# Side-chain replacements in a minibinder against a Rhodobacterales decarboxylase

The target is 2-oxo-4-hydroxy-4-carboxy-5-ureidoimidazoline decarboxylase from Rhodobacterales.

Target sequence: MPYREQPPLSIAALNAASPEDAVAMLAPVVERSPWLARRLAGARPFADAAQLAALLRRTIMALSRDERLLLLRAHPELAPATPETMTAASQGEQGRLGLAHPSPAIAGRLSALNRQYSERFGYPFIIALHAMQDLDAVLAQFEGRLRNDPVEEMVQALSNVVSVATARLARMTGGAAIGEAV

Starting binder sequence: ENIAEILIQSFKKLMKFVKKSKDKKKIKAWFKILRDDLKEALKDKNLKMDISVKIEMMLELLEELWEEVAAQ

Predicted complex (target, then binder):
Amino acid sequence: MPYREQPPLSIAALNAASPEDAVAMLAPVVERSPWLARRLAGARPFADAAQLAALLRRTIMALSRDERLLLLRAHPELAPATPETMTAASQGEQGRLGLAHPSPAIAGRLSALNRQYSERFGYPFIIALHAMQDLDAVLAQFEGRLRNDPVEEMVQALSNVVSVATARLARMTGGAAIGEAV
Amino acid sequence: ENIAEILIQSFKKLMKFVKKSKDKKKIKAWFKILRDDLKEALKDKNLKMDISVKIEMMLELLEELWEEVAAQ
Repeated sequence: MPYREQPPLSIAALNAASPEDAVAMLAPVVERSPWLARRLAGARPFADAAQLAALLRRTIMALSRDERLLLLRAHPELAPATPETMTAASQGEQGRLGLAHPSPAIAGRLSALNRQYSERFGYPFIIALHAMQDLDAVLAQFEGRLRNDPVEEMVQALSNVVSVATARLARMTGGAAIGEAV
Repeated sequence: ENIAEILIQSFKKLMKFVKKSKDKKKIKAWFKILRDDLKEALKDKNLKMDISVKIEMMLELLEELWEEVAAQ
């Protein structure tokens, strides 16, 4: 499955945009979370893409418990039954690993894992697919994280959301945005 | 990096202990030690971003958990 391109994002254009347009420009960064895109837009103007990336990270880390759940629950599960209903960014990310059209055996296994995970934690399993080498690595993490304590798993899930959003922003700004705290 | 793994293991043990125990004094002592260790670890300029994000998330969730325990 070919990777779907992220829409470009100009910091200058973002700063100059109406509030409504700024939200629309930021929406692809934060999975189905326009409330979060609005919060980021409200912090304009940004000096550069690195400042926006830093704010994105800080904002997610400072979310309340209810806001964290709202953000996590907005994400698609792996290999959803109707992959075309995902955002373009999610379709591209899952498509790279064959998760949009998995084999029946893989689809069945993921369906069971998704159910177990959702029943235990109350949100879908989230993993930064851009950082994963192959499907086997994804499945190993899925099975391992199912055994985590719920608080530990919240740390893992949110860390992956930050990784996904940061990578999307970097692609949209041509790679200039990544502030590296190693 | 071994320091980050040690902190993750300590976080896991504390979460398990808090679920099992009602000893607020011991929980509080452990919270303070872990919090201080996490803050000290964030001073390391060589931390990779994915590790620093996890440590920062642990700090936020640790403070939230302490507020819940202290409210009892």

All structures and binding outcomes here are computed from models of the complex, and none is measured.

## 1. M58S

M58S is predicted to bind worse than the starting design, which serves as the parent until a variant outranks it. The replacement trades a long hydrophobic side chain on binder helix 3 for a small polar one. Neither design settles reliably on the target, so contacts cannot explain the difference.

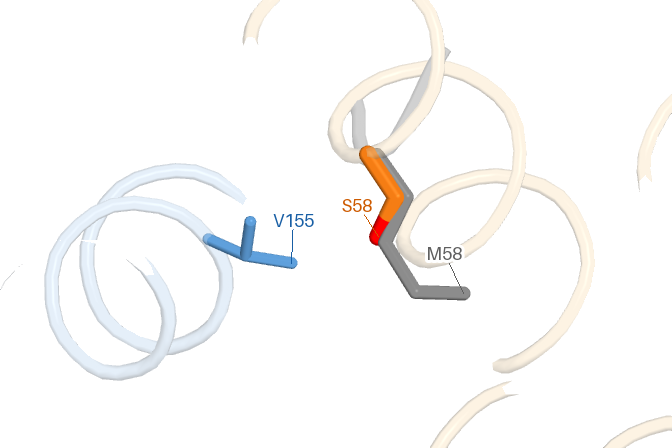
M58S, with the old side chain in gray, the new one in orange and target Val155 in blue. Here and below, any dashes link polar atoms that lie close in one sampled model; some don't hold up in repeat predictions, and the text doesn't count them.

## 2. F11L

With F11L, predicted affinity is lower. Leucine keeps this position on binder helix 1 hydrophobic but gives up the broad aromatic face. Both placements are uncertain, so any loss of packing is conjecture. The parent keeps Phe11.

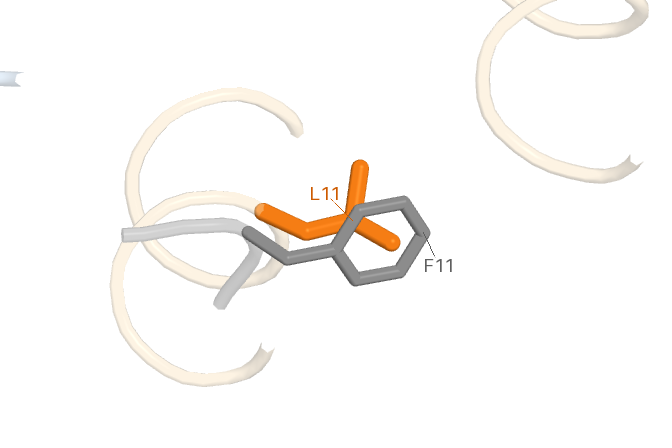
F11L, with the old binder laid onto the new pose and no target residue near enough to draw.

## 3. M57L

M57L makes predicted binding far stronger. The previously unsettled binder now takes a well-defined position, with Leu57 on helix 3 lying against target Met61, Val155, Leu158 and Ser159. Leucine is branched and less flexible than methionine, and plausibly fits this largely hydrophobic patch more snugly. This variant becomes the parent.

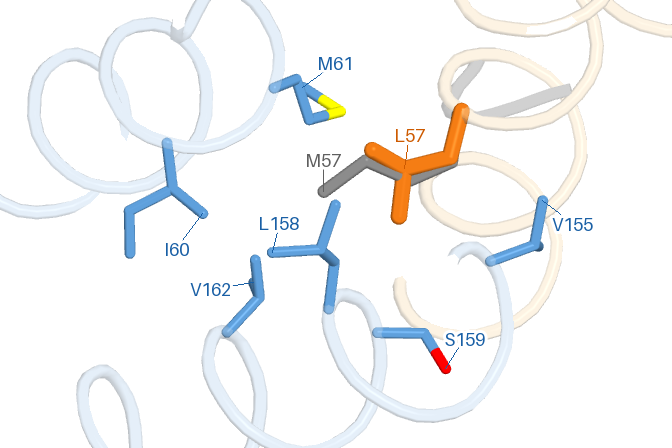
M57L among target Ile60, Met61, Val155, Leu158, Ser159 and Val162.

## 4. V53A

V53A sends computed binding sharply down. In the parent, Val53 sits one helical turn from Leu57 and contacts target Met61, Ser159 and Val162. With alanine, the binder has no dependable placement. Removing two methyl groups probably leaves a gap in the hydrophobic interface, and Val53 stays.

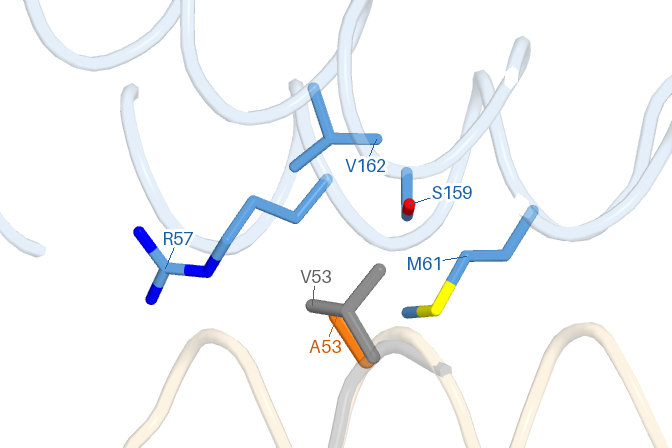
V53A laid onto the parent's pose, with target Arg57, Met61, Ser159 and Val162.

## 5. E60V

For E60V, predicted affinity is higher. Glutamate and valine at this helix 3 position both only graze target Met61 and Arg68. Nearby, binder Leu61 takes over from Leu57 against target Val155, while binder Val53 loses target Ser159. The benefit may come from a small shift of the helix, since the contacts at position 60 do not explain it. Val60 is carried forward.

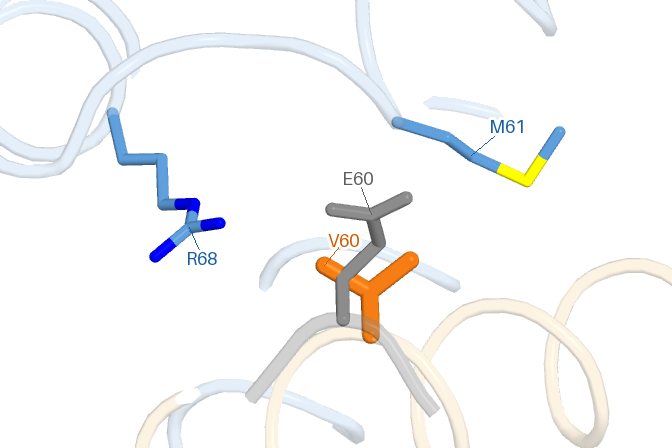
E60V beside target Met61 and Arg68.

## 6. L61W

L61W is predicted to bind far worse. Binder Leu61, on helix 3, rests against target Met154 and Val155, whereas the tryptophan variant cannot be placed with confidence. The rigid double ring is probably too large for this site, however hydrophobic it is. The parent is unchanged.

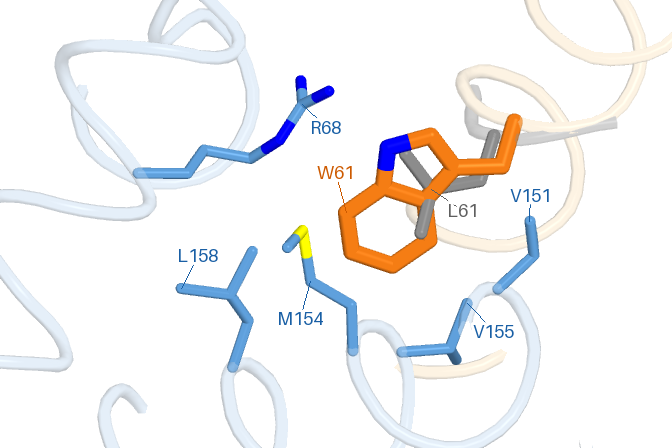
L61W with target Arg68, Val151, Met154, Val155 and Leu158.

## 7. I8M

With I8M, computed binding goes up. Ile8 on binder helix 1 makes only glancing contact with target Glu152 and Gln156, while Met8 settles against target Glu152 and Val155. The longer, unbranched chain seems to reach hydrophobic surface that isoleucine cannot. Met8 joins the parent.

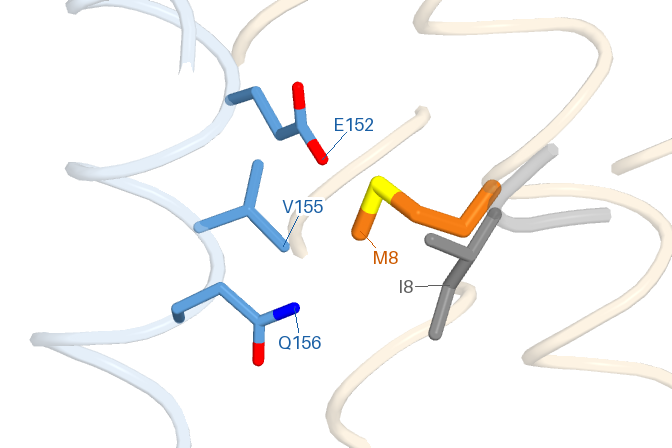
I8M near target Glu152, Val155 and Gln156.

## 8. K19Y/E56L

The pair K19Y/E56L gives weaker predicted binding. On binder helix 1, Lys19 forms a salt bridge with target Asp149, but Tyr19 merely brushes that residue and target Val151. On helix 3, Leu56 keeps the glutamate's contact with target Met61 and adds target Val182, which binder Val53 also reaches. Binder Phe11 loses target Glu152.

The missing salt bridge is a plausible cause, although the two replacements cannot be separated. Neither is kept.

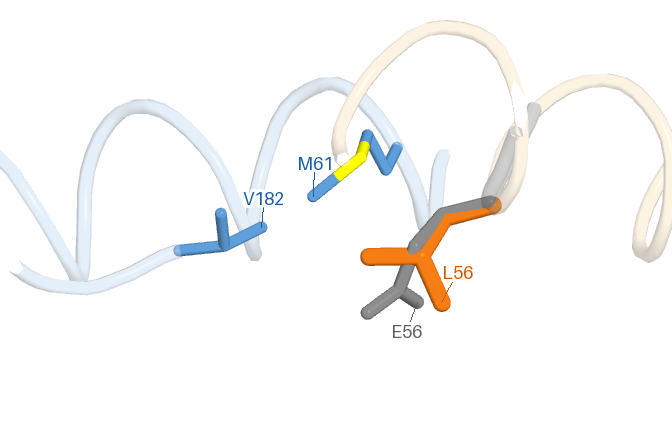
E56L with target Met61 and Val182.

## 9. L57Y

L57Y lowers predicted affinity. Like leucine, tyrosine contacts target Met61 and Leu158, but it exchanges Ser159 for Val155 and Val162. Binder Val53 and Lys54 gain packing too. Meanwhile, binder Phe11, Met15 and Leu61 lose target Glu152, Asp149 and Val155, respectively. The larger ring may reseat helix 3 at the expense of helix 1. The parent retains Leu57.

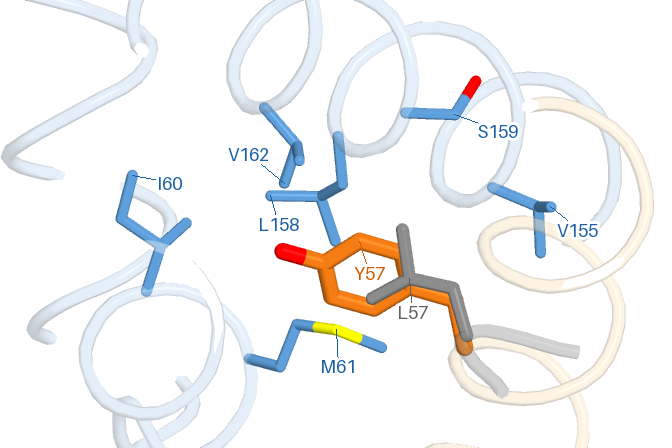
L57Y among target Ile60, Met61, Val155, Leu158, Ser159 and Val162.

## 10. M49K/L61F

M49K/L61F leaves computed binding about the same. Met49 on binder helix 3 contacts target Arg57 and Thr166, whereas Lys49 meets target Ala181. Phe61 keeps the leucine's partners, target Met154 and Val155, and extends to Arg68, Val151 and Leu158. In the binder, Val53 and Lys54 gain contacts while Phe11, Met15 and Met58 lose some. Gains and losses may cancel, so neither replacement can be called neutral alone. The parent stands.

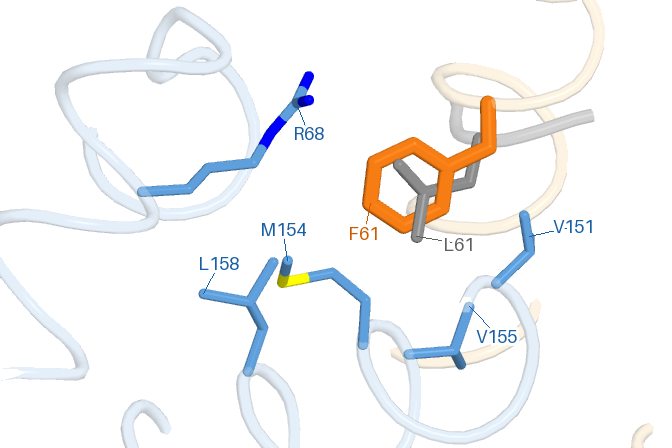
L61F with target Arg68, Val151, Met154, Val155 and Leu158.

## 11. W30K/L65K

W30K/L65K is predicted to bind better. Position 30 on binder helix 2 has no consistent contact with the target as either residue. On helix 3, Leu65 also lacks one, and Lys65 only skims target Val151. Direct contacts therefore explain little. Lysine may suit these positions if they face solvent, but neither replacement can take the credit alone. Both enter the parent.

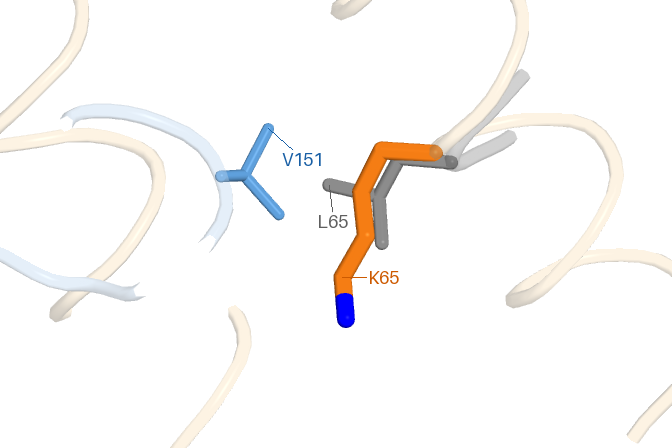
L65K beside target Val151.

## 12. K65I

With K65I, predicted binding is weaker. Isoleucine sits more firmly against target Val151 than lysine does, and binder Val53 and Lys54 gain packing. On helix 1, however, Lys12 loses its hydrogen bond to target Asn148, and Phe11 and Met15 part from target Glu152 and Asp149. Closer contact along helix 3 apparently fails to repay these losses. Lys65 remains.

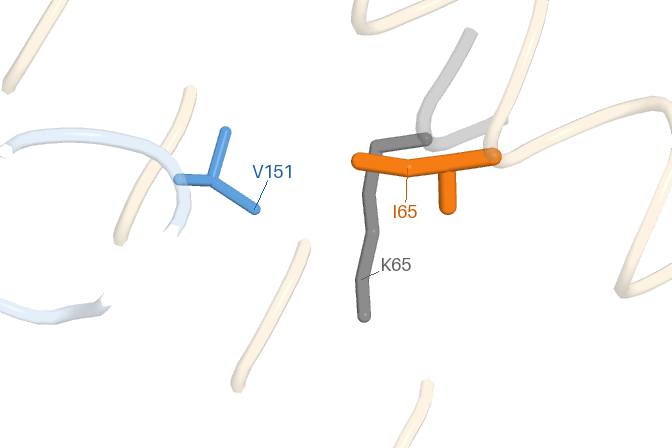
K65I next to target Val151.

## 13. K65Y

K65Y leaves predicted affinity essentially unchanged. Tyrosine also makes fuller contact with target Val151 than lysine does, here with the helix 1 contacts intact, and binder Glu68 gains a salt bridge to target Arg65. Position 65 may prefer a side chain with a polar tip, which lysine and tyrosine have and leucine and isoleucine lack. With no clear gain, the parent keeps lysine.

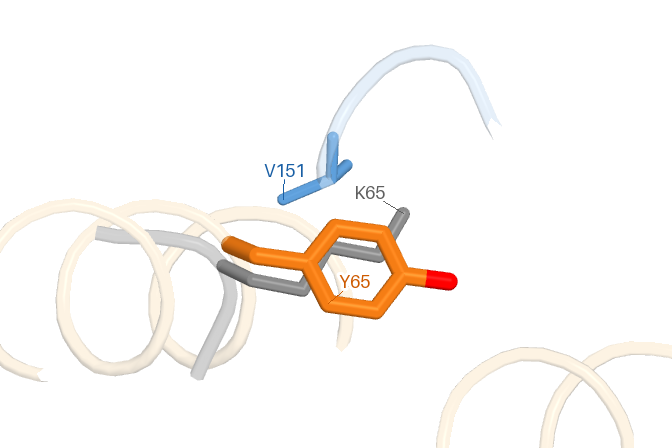
K65Y alongside target Val151.

## 14. F11H

On making F11H, computed binding goes down steeply. Binder Phe11 covers target Val151 and Glu152, while histidine retains only Val151. Also lost are the hydrogen bond from binder Lys12 to target Asn148, the salt bridge from Lys19 to target Asp149, and the contact of Met49 with target Thr166. Binder Val53 and Leu57 gain some packing.

Since leucine also fares worse here, a large nonpolar ring may be what seats helix 1. Phe11 stays.

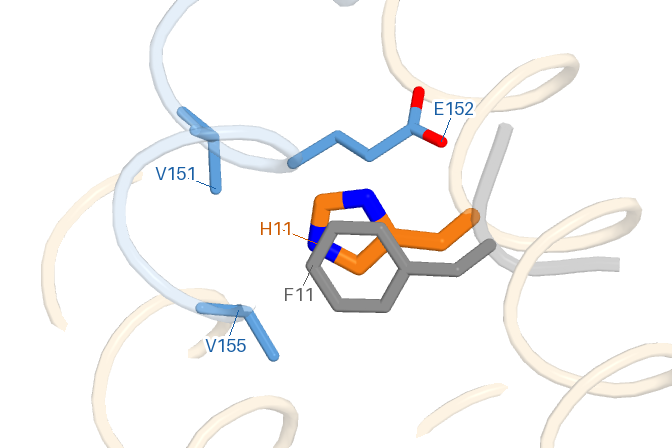
F11H with target Val151, Glu152 and Val155.

## 15. E56N

E56N is predicted to bind about as well as the parent. Asparagine lies against target Met61 as glutamate does, and binder Glu68 picks up a salt bridge with target Arg65. The negative charge at binder position 56 appears dispensable, and the added bridge again comes with no evident benefit. The replacement is not adopted.

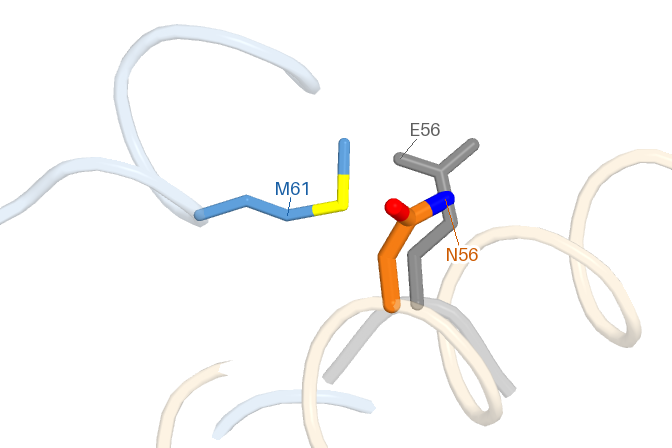
E56N beside target Met61.

## 16. M15Y/V53F

For M15Y/V53F, predicted affinity is far lower. In the parent, Met15 on helix 1 contacts target Asp149 and Val151, and Val53 on helix 3 contacts target Met61 and Val162. With both aromatic replacements, the binder's placement becomes uncertain. Either ring could crowd a closely fitted site, and this trial cannot tell which matters. Both are set aside.

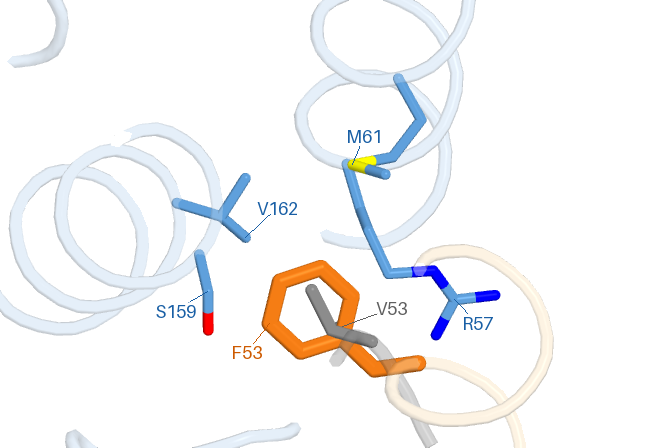
V53F with target Arg57, Met61, Ser159 and Val162.

## 17. K54L

With K54L, computed binding holds roughly level. Lys54 on binder helix 3 donates a hydrogen bond to target Gln156. Leucine gives this up for light contact with target Val155 and Ser159, and binder Met8 loses its packing against that valine. The hydrogen bond seems to contribute little, as is common where water competes for the same groups. The parent is retained.

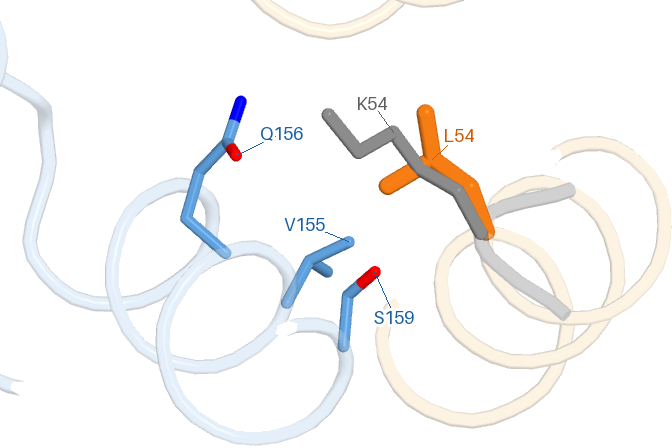
K54L near target Val155, Gln156 and Ser159.

## 18. K54A/L61R

K54A/L61R makes predicted binding much weaker. Binder Ala54 loses the hydrogen bond to target Gln156 and only grazes Val155 and Ser159. Binder Arg61 keeps contact with target Met154 and Val155 and adds Val151, but brings its positive charge close to target Arg65 and Arg68. Binder Glu68 gains a salt bridge to target Arg65, while Lys12 loses its bond to target Asn148.

Because position 54 tolerates leucine, repulsion at Arg61 is the likelier cause, though alanine is not tested alone. Neither replacement is kept.

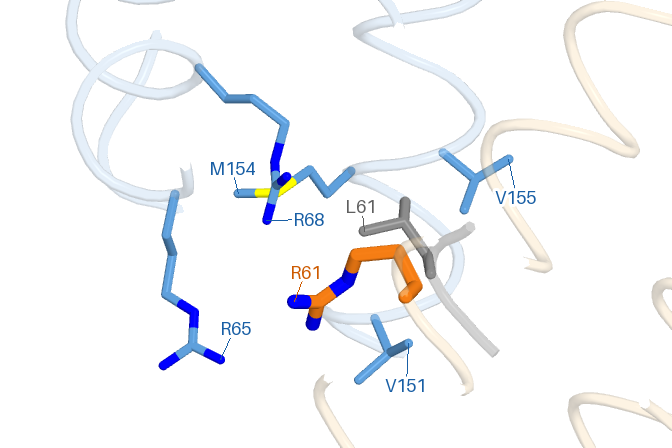
L61R with target Arg65, Arg68, Val151, Met154 and Val155.

## The best design and what the target favors

The best design is the parent from trial 11, carrying I8M/W30K/M57L/E60V/L65K. Its interface is confidently modelled, and it is predicted to bind far better than the start.

Final binder sequence: ENIAEILMQSFKKLMKFVKKSKDKKKIKAKFKILRDDLKEALKDKNLKMDISVKIELMLVLLEEKWEEVAAQ

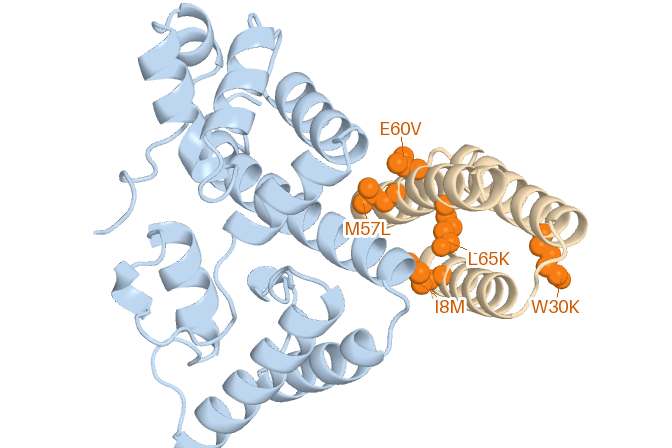
The final complex, with the target in pale blue, the binder in pale orange and side chains that differ from the start as orange spheres.

The predictions favor a row of medium-sized hydrophobic side chains on binder helix 3. Val53, Leu57 and Leu61 cover target Met61, Met154, Val155, Leu158 and Val162, with leucine at 57 giving the largest gain. Binder Met49 and Met58 extend this surface, valine is preferred to glutamate at 60, and Glu64 pairs with target Arg68.

On helix 1, they favor methionine's reach at 8 and phenylalanine's ring at 11, which join Met15 in covering the region around target Val151 and Glu152. Positive side chains suit the target's acidic edge: binder Lys12 engages target Asn148 and Glu152, and Lys19 pairs with target Asp149. Lysines at binder positions 30 and 65 are favored as a pair, while Leu54, Asn56 and Tyr65 are each tolerated.

The predictions disfavor shrinking binder Val53 or Met58, replacing Phe11 with leucine or histidine, and placing tyrosine at 57, tryptophan at 61 or isoleucine at 65. Paired replacements suggest, less firmly, avoiding a positive charge at 61, the loss of Lys19, and aromatic rings at both 15 and 53. Extra packing on helix 3 brings no predicted gain in the variants where helix 1 loses contacts in exchange.